# Tuning a nanobody against a Ppx/GppA phosphatase domain

The starting design is a 118-residue nanobody that lies across helices and strands of its target, a Ppx/GppA phosphatase C-terminal domain-containing protein from Actinomycetota. All structures and outcomes here are computed predictions, not measurements, and real binding may differ.

Target: MSPPSPHHRHSYYVIRNSDLLSGFTDREIELIALIARYHRKGLPRATHPEFAALPKADQRLVRACAGLLRICIGLDRTHDARVAAIEVQADDGLLTVTAVPRDGVDIGLELFSAAERTDLLTEALDLTVQVAGAT

Starting nanobody: QVQLVESGGGLVQPGGSLRLSCAASGFTISGYIMNWYRQVPGQGLEWVTSIDKNGKTHYADSVKGRFTVSRDNPKSTVSLQMNSLKPEDTGVYYCMAQATRPSQDSHWGQGTQVTVSS

Structure prediction before any mutation:
């Protein structure tokens, strides 16, 4: 796995310096920025200074949220907003991410793409993660 | 080369049974969560069942009590026993090896057709 590309660092700095997030604390903005930086495969790493400086609870949060973001990117791969909503349920070691399609829209490709992107969330939560479509 | 190959599909009457098999080559399944998905006509892709590295299983509500997943890591195979089949179970069944670490890749099989029709 390569180190993160420069545009992932750019997302961190855009978020960190954006006034669009004015309703959040500095901690919340830092966590959001790290999640945006680290949603890609192979990250975050303990040697990255911004991540390594976090308390362990925040590190777990960043990994989990980045994992969810990876799934959501798969669900909107075409940027057509074919998925209207996401529902999440946890039950005895299984996490189900249910994608609710817009009326009558087929989301098979979105579900395939999201199912391939469950690895980071699986690792972060140590759970079986599956993606399903709602009727 | 990494490959998953499903077999055992076919035409069966409602109430019948089928046993699907998934053979892996080019990698070790022991580190993966193994899944069955199905592509149901008119409904898209549906998760059916998972079996984790330790053999713990999970099933979609629509198949609980009728389907049983198992794995044989030394033989690099996963099986799906499907009993009490219904027309709603018709579809293409895919075996999928789910990465559990970001350094791994997930792998999909090419699918096997199951048709439940009277």
């Amino acid at each position: 796995m390569s180190p993160p590309s420069p545009h992932h660092r750019h997302s961190y700095y855009v978020i960190r310096n954006s006034d669009l997030l004015s309703g959040f604390t500095d901690r919340e903005i830092e966590l959001i920025a790290l999640i945006a930086r680290y949603h890609r495969k192979g990250l975050p790493r303990a040697t990255h200074p911004e991540f390594a400086a976090l308390p362990k609870a925040d590190q777990r949060l960043v990994r989990a949220c980045a994992g969810l973001l990876r799934i959501c990117i798969g669900l909107d791969r075409t940027h057509d907003a074919r998925v209207a909503a996401i529902e999440v349920q946890a039950d005895d070691g299984l996490l189900t991410v249910t994608a609710v399609p817009r009326d009558g829209v087929d989301i098979g490709l979105e579900l395939f793409s999201a199912a391939e992107r469950t690895d980071l969330l699986t690792e972060a939560l140590d759970l079986t993660v599956q993606v399903a479509g709602a009727t | 080369q990494v490959q998953l190959v499903e077999s055992g599909g076919g035409l069966v009457q409602p109430g019948g049974s089928l046993r699907l098999s998934c053979a892996a080559s080019g990698f070790t399944i022991s580190g993966y969560i193994m899944n069955w998905y199905r592509q149901v006509p008119g409904q898209g892709l549906e998760w059916v069942t998972s079996i984790d590295k330790n053999g713990k299983t999970h099933y979609a509500d629509s198949v609980k009590g009728r389907f049983t997943v198992s794995r044989d890591n030394p033989k690099s195979t996963v099986s799906l026993q499907m009993n009490s089949l219904k027309p709603e179970d018709t579809g293409v069944y895919y075996c999928m090896a789910q990465a559990t670490r970001p350094s791994q890749d997930s792998h999909w099989g090419q699918g096997t057709q199951v048709t439940v029709s009277s």

Numbering is sequential along each chain, not by an antibody scheme. In the nanobody's framework, L45 and W108 cover the target helix bearing L111, F112, A115 and E116, while W47 meets target L94 and Q130. CDR1's I33 rests on target T128. In CDR2, K56 forms a salt bridge with target D92, and H58 lies against target L94. In CDR3, Q98 hydrogen-bonds to target T118, T122 and V129, while Q104 and D105 reach target K41.

Each candidate mutates the template, meaning the best design so far.

## 1. D52->L and H58->D

With D52->L and H58->D in CDR2, the candidate scores far below the template. D52 only grazed target T128, while H58 leaned on target L94. A charged aspartate may suit that leucine poorly, but the model cannot place this candidate reliably, and neither mutation is isolated.

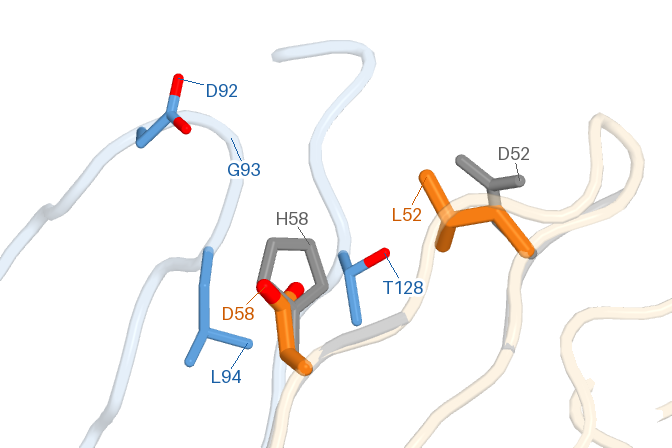
H58->D and D52->L are overlaid on the template's pose near target D92, L94 and T128, with old side chains gray, new ones orange and target residues blue. In every panel, a dashed line is a polar contact in that particular model; some don't hold up in repeat predictions, and the text doesn't count them.

## 2. D52->N

D52->N alone leaves the score essentially unchanged. Asparagine drops the charge but keeps the shape, and brushes target T128 just as aspartate did. The template keeps D52.

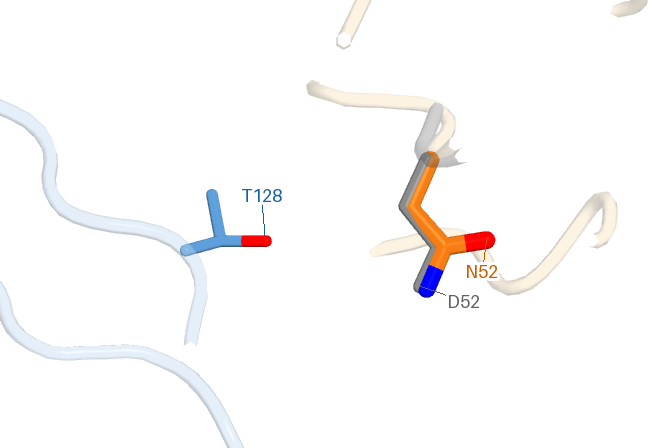
D52->N is shown beside target T128.

## 3. D52->N and Q104->F

Pairing D52->N with CDR3's Q104->F is expected to reduce affinity. Q104 bonded to target K41 through its own backbone, and the candidate has no dependable pose to compare. Since D52->N alone was neutral, suspicion falls on the phenylalanine.

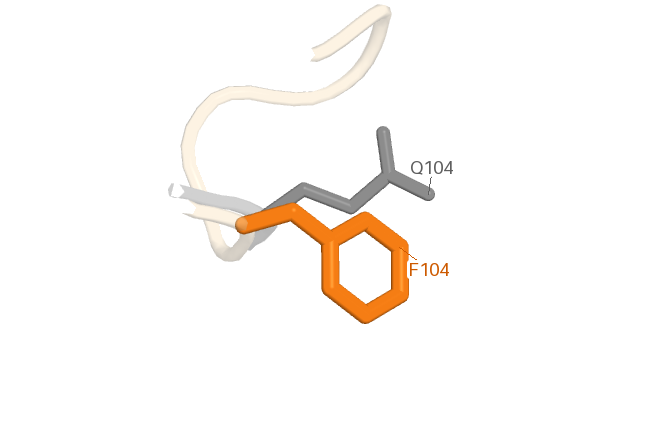
Q104->F is shown with no target residue close enough to draw.

## 4. M96->L and Q98->R

M96->L and Q98->R, both in CDR3, make binding less likely, by the model. M96 skimmed target A115, whereas Q98 bonded to target T118, T122 and the V129 backbone. Long, charged arginine may not fit that polar site, though the candidate's placement is too uncertain to tell.

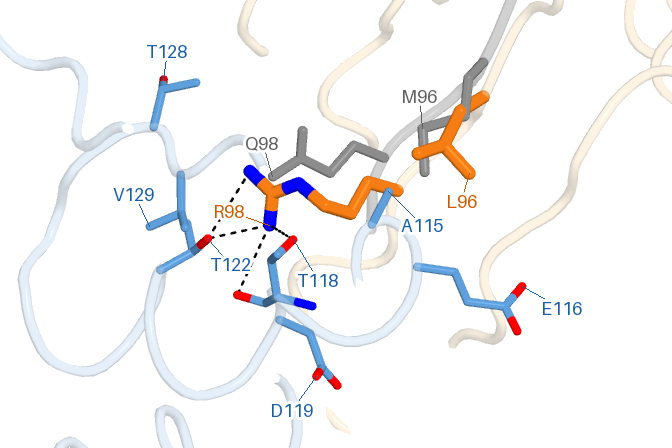
Q98->R and M96->L appear with target A115, T118, T122 and V129.

## 5. H58->W and T100->H

A candidate carrying H58->W and T100->H scores about level with the template. Tryptophan extends beyond target L94 to G93 and T128 and bonds to the target's D92 backbone. In CDR3, however, both position 100 and Q98 lose their hold on target T122. Gains and losses may cancel, and neither mutation is kept.

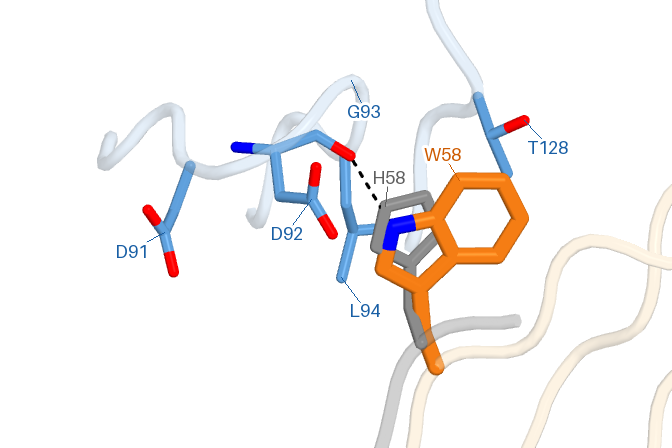
H58->W is drawn among target D92, G93, L94 and T128.

## 6. K53->T and T100->V

K53->T with T100->V makes little difference to the score, so the template stands. Position 53 in CDR2 has no lasting target contact either way. Valine rests on target T122 as threonine did, suggesting that this contact needs no hydroxyl from the nanobody.

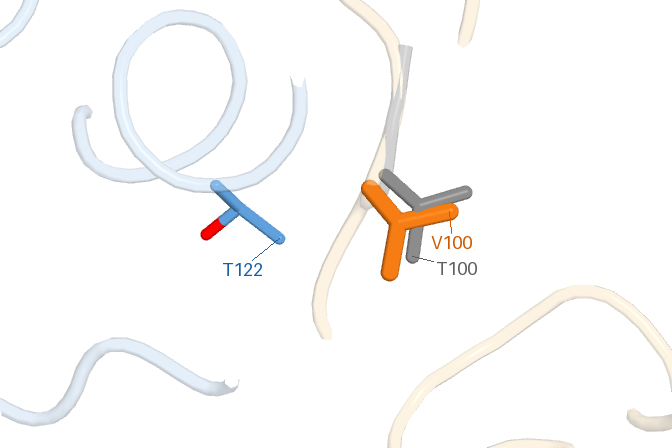
T100->V is shown next to target T122.

## 7. M96->F

With M96->F, the modelled interface improves, and this candidate becomes the template. Where methionine scarcely reached target A115, phenylalanine lies against both A115 and E116. Its broad, rigid ring probably covers the helix surface better, enough to outweigh the loss of Q98's bond to target T122.

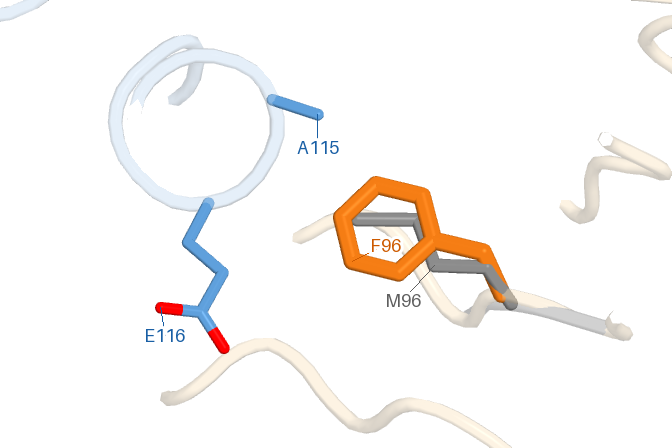
M96->F appears beside target A115 and E116.

## 8. I33->L

I33->L in CDR1 is inferior by the score. Both isomers sit against target T128, so the contacts do not explain the difference.

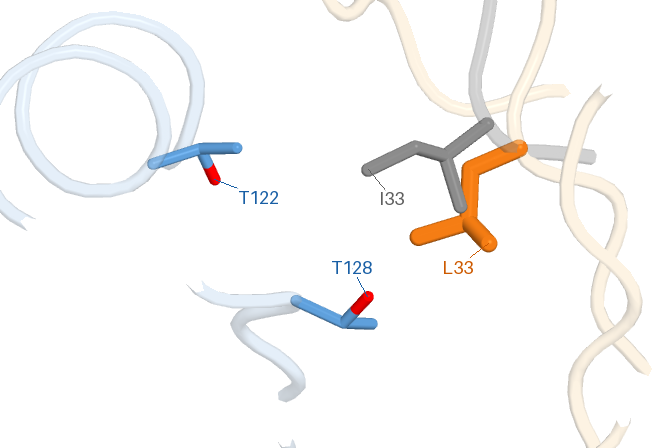
I33->L is drawn with target T122 and T128.

## 9. A99->L and D105->E

Together, A99->L and D105->E in CDR3 are expected to reduce affinity sharply. A99 lay at the edge of target D119, and D105 formed a salt bridge with target K41. No trustworthy pose emerges. Glutamate preserves the charge, so crowding by leucine is a plausible but untested cause.

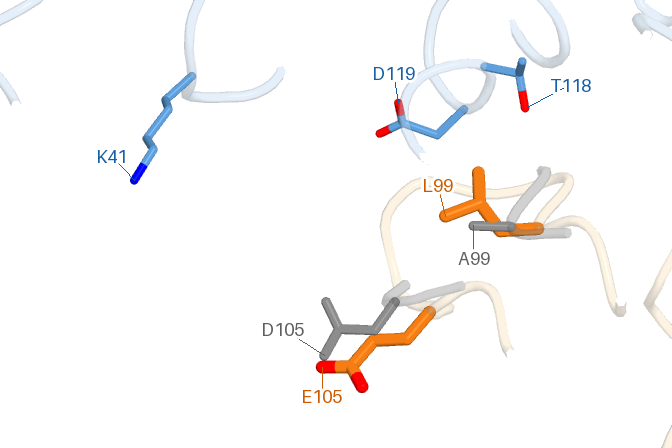
A99->L and D105->E appear with target K41, T118 and D119.

## 10. D105->S

D105->S scores on a par with the template and is not adopted. Serine gives up the salt bridge to target K41 and finds no stable replacement. That ion pair apparently adds little, as is common when water competes for both charges.

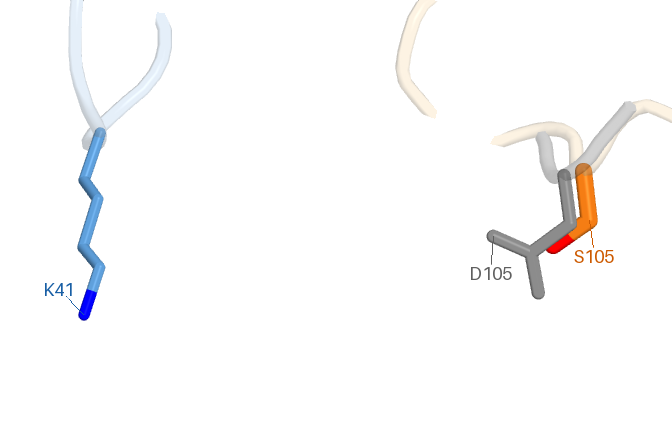
D105->S is shown with target K41.

## 11. Q98->I

The modelled interface deteriorates with Q98->I. Hydrogen bonds to target T118 and the V129 backbone give way to simple packing against target T118 and D119. Nearby, T100 loses contact with target T122, and P102 with target L120. Glutamine's amide likely anchors this part of CDR3 in a way that a hydrocarbon cannot.

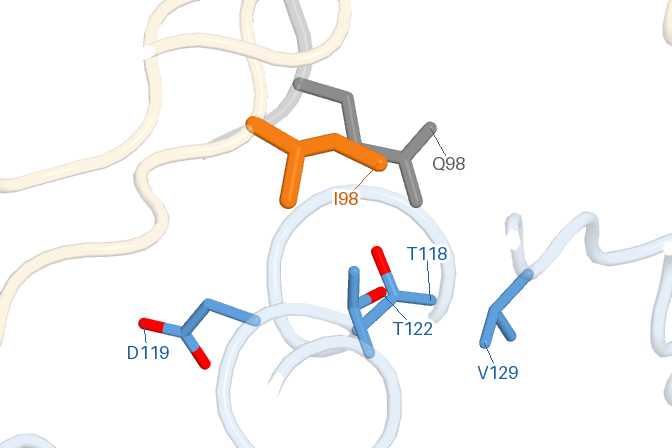
Q98->I is drawn among target T118, D119, T122 and V129.

## 12. F96->M and D105->P

Combining F96->M with D105->P puts the candidate below the template. Methionine only skims target A115 and E116, and proline loses the bridge to target K41, although Q98 regains its bond to target T122. Losing the ring probably matters, given candidate 7, but proline may contribute too.

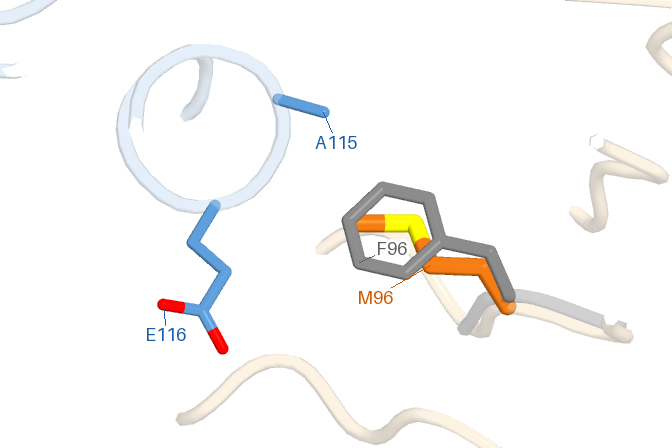
F96->M is shown beside target A115 and E116.

## 13. I33->T and H58->Y

I33->T plus H58->Y is expected to enhance affinity, and both enter the template. Threonine eases off target T128, touching it and Q130 lightly. Tyrosine lacks the bond that H58 had by now formed to the target's D92 backbone, but spreads from target L94 onto G93 and T128.

Elsewhere, the nanobody's N35, Y37 and S50 gain hydrogen bonds to target Q130, while W47 leaves target L94 and W108 leaves target A115. This suggests a small reseating, which cannot be credited to either mutation alone.

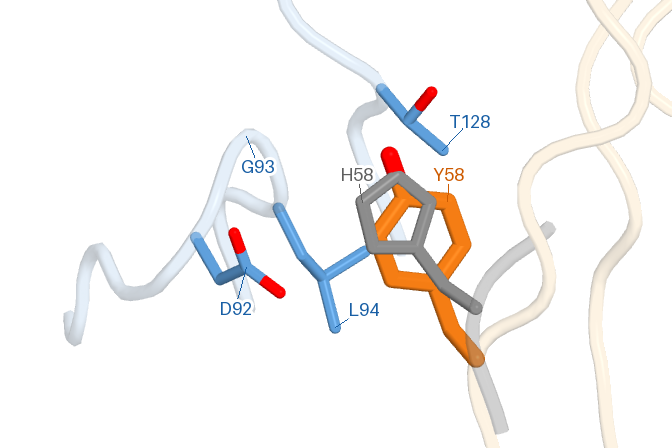
H58->Y appears with target D92, G93, L94 and T128.

## 14. T33->V and F96->Y

With T33->V and F96->Y, the nanobody is less likely to bind, by the model. Valine keeps threonine's faint contacts. Tyrosine bonds to the target's A115 backbone, but it and S106 both lose target E116. Accommodating the hydroxyl may shift the ring, and the return of W47 to target L94 and W108 to target A115 does not compensate.

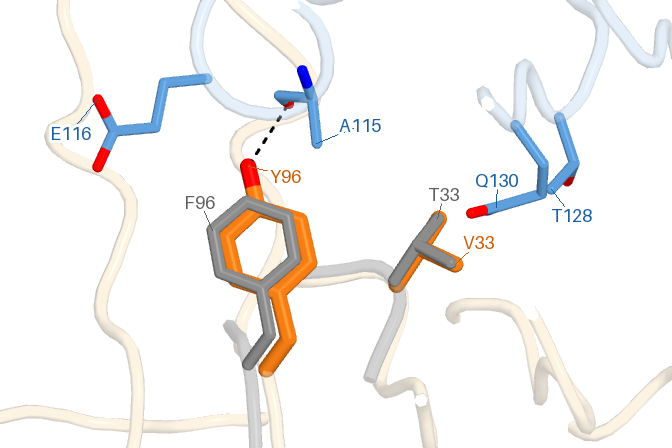
F96->Y and T33->V are drawn with target A115, E116, T128 and Q130.

## 15. T100->Y and P102->H

T100->Y and P102->H in CDR3 make the modelled interface deteriorate badly. Tyrosine retains target T122 and adds a bond to target D126. Proline touched target L43, D119, L120 and E123; histidine keeps L43 and bonds to D119 but loses the rest. The bonds from N35, Y37 and S50 to target Q130 also vanish. New hydrogen bonds seem a poor trade for the earlier fit.

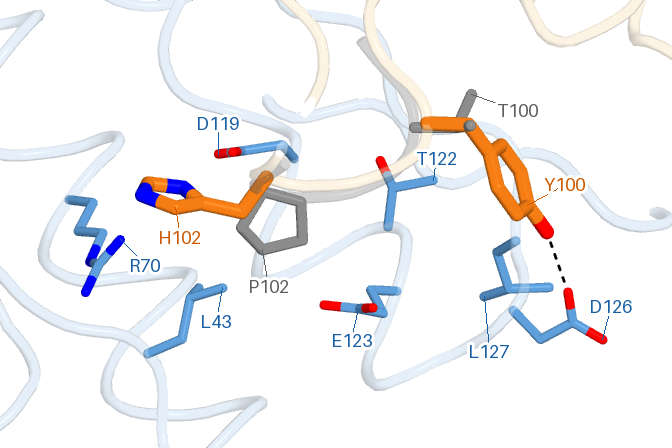
P102->H and T100->Y appear among target L43, D119, T122, E123 and D126.

## 16. Y58->S and P102->Y

The candidate with Y58->S and P102->Y is far inferior by the score, and its position on the target is unresolved. Serine is probably too small to replace the ring over target G93, L94 and T128, while tyrosine may be too large for proline's niche by target L43 and L120.

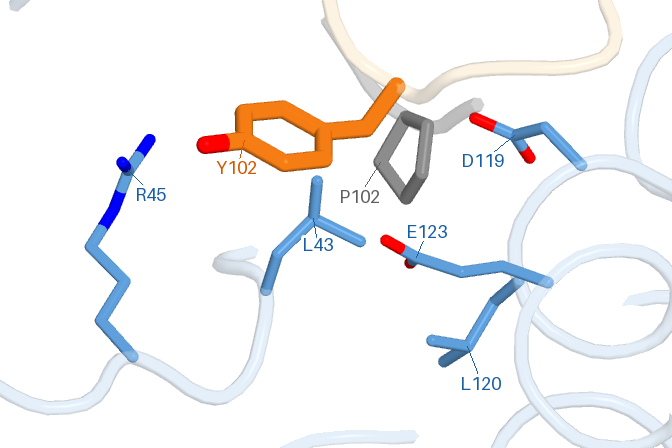
P102->Y is shown with target L43, D119, L120 and E123.

## 17. S50->L and D52->N

S50->L and D52->N in CDR2 lift the score above the template's, and both are carried forward. Leucine trades serine's bond to target Q130 for packing against T128 and Q130, while asparagine turns a glancing contact with target T128 into a hydrogen bond. Y58 leaves target G93 and bonds to the D92 backbone, and N35 and Y37 lose their bonds to target Q130.

D52->N was neutral earlier, so either leucine drives the gain or asparagine benefits from its changed surroundings.

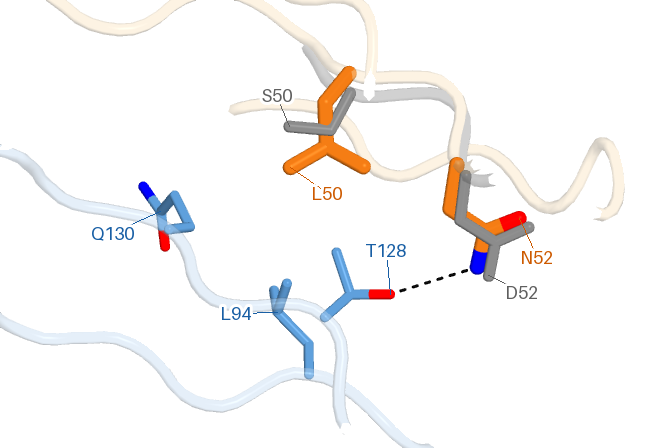
S50->L and D52->N are drawn with target L94, T128 and Q130.

## 18. T33->L and F96->R

T33->L with F96->R makes binding much less likely, by the model. T33 lightly touched target T128, and F96 covered target A115 and E116; the new contacts cannot be read reliably. Both mutations are suspect, since leucine at 33 scored poorly before and arginine removes a ring that helped.

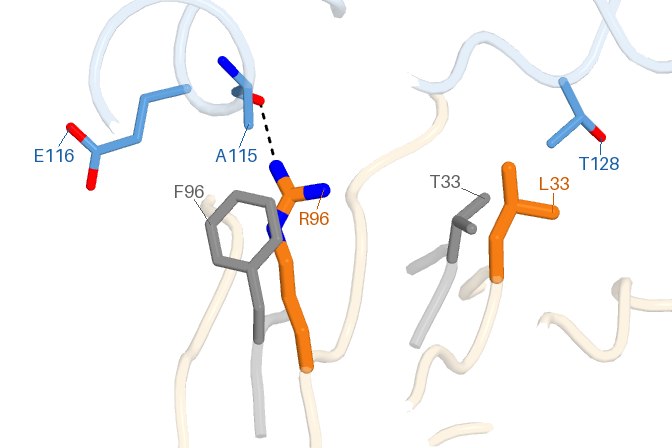
F96->R and T33->L appear with target A115, E116 and T128.

## What this target wants from a binder

The best design is candidate 17, which scores far above the start and has a confidently predicted interface. It carries I33->T, S50->L, D52->N, H58->Y and M96->F.

Final nanobody: QVQLVESGGGLVQPGGSLRLSCAASGFTISGYTMNWYRQVPGQGLEWVTLINKNGKTYYADSVKGRFTVSRDNPKSTVSLQMNSLKPEDTGVYYCFAQATRPSQDSHWGQGTQVTVSS

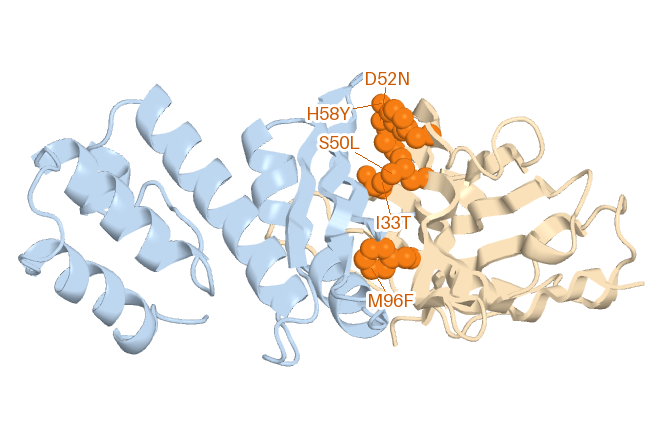
The final complex shows the target in pale blue and the nanobody in pale orange, with side chains that differ from the start as orange spheres.

Along the target helix from L111 to E116, the predictions favor hydrophobic cover, with phenylalanine at nanobody position 96 joining the unchanged L45 and W108. Beside it they favor a polar anchor, Q98, bonded to target T118 and the V129 backbone. Compact T100 and P102 fit the target surface around D119 to E123.

On the target's strands, the favored set is a small T33, a nonpolar L50, a hydrogen-bonding N52 and an aromatic Y58, though these arrived in pairs. Framework Y37 bonds to the target's V131 backbone, W47 covers target Q130 and A132, and K56 pairs with target D92. The salt bridge to target K41 appears dispensable.

The predictions disfavor leucine at 33 and isoleucine in place of Q98. With less certainty, because the mutations came in pairs, they also argue against bulky residues at 99, 102 and 104, tyrosine or arginine at 96, and a short polar side chain at 58.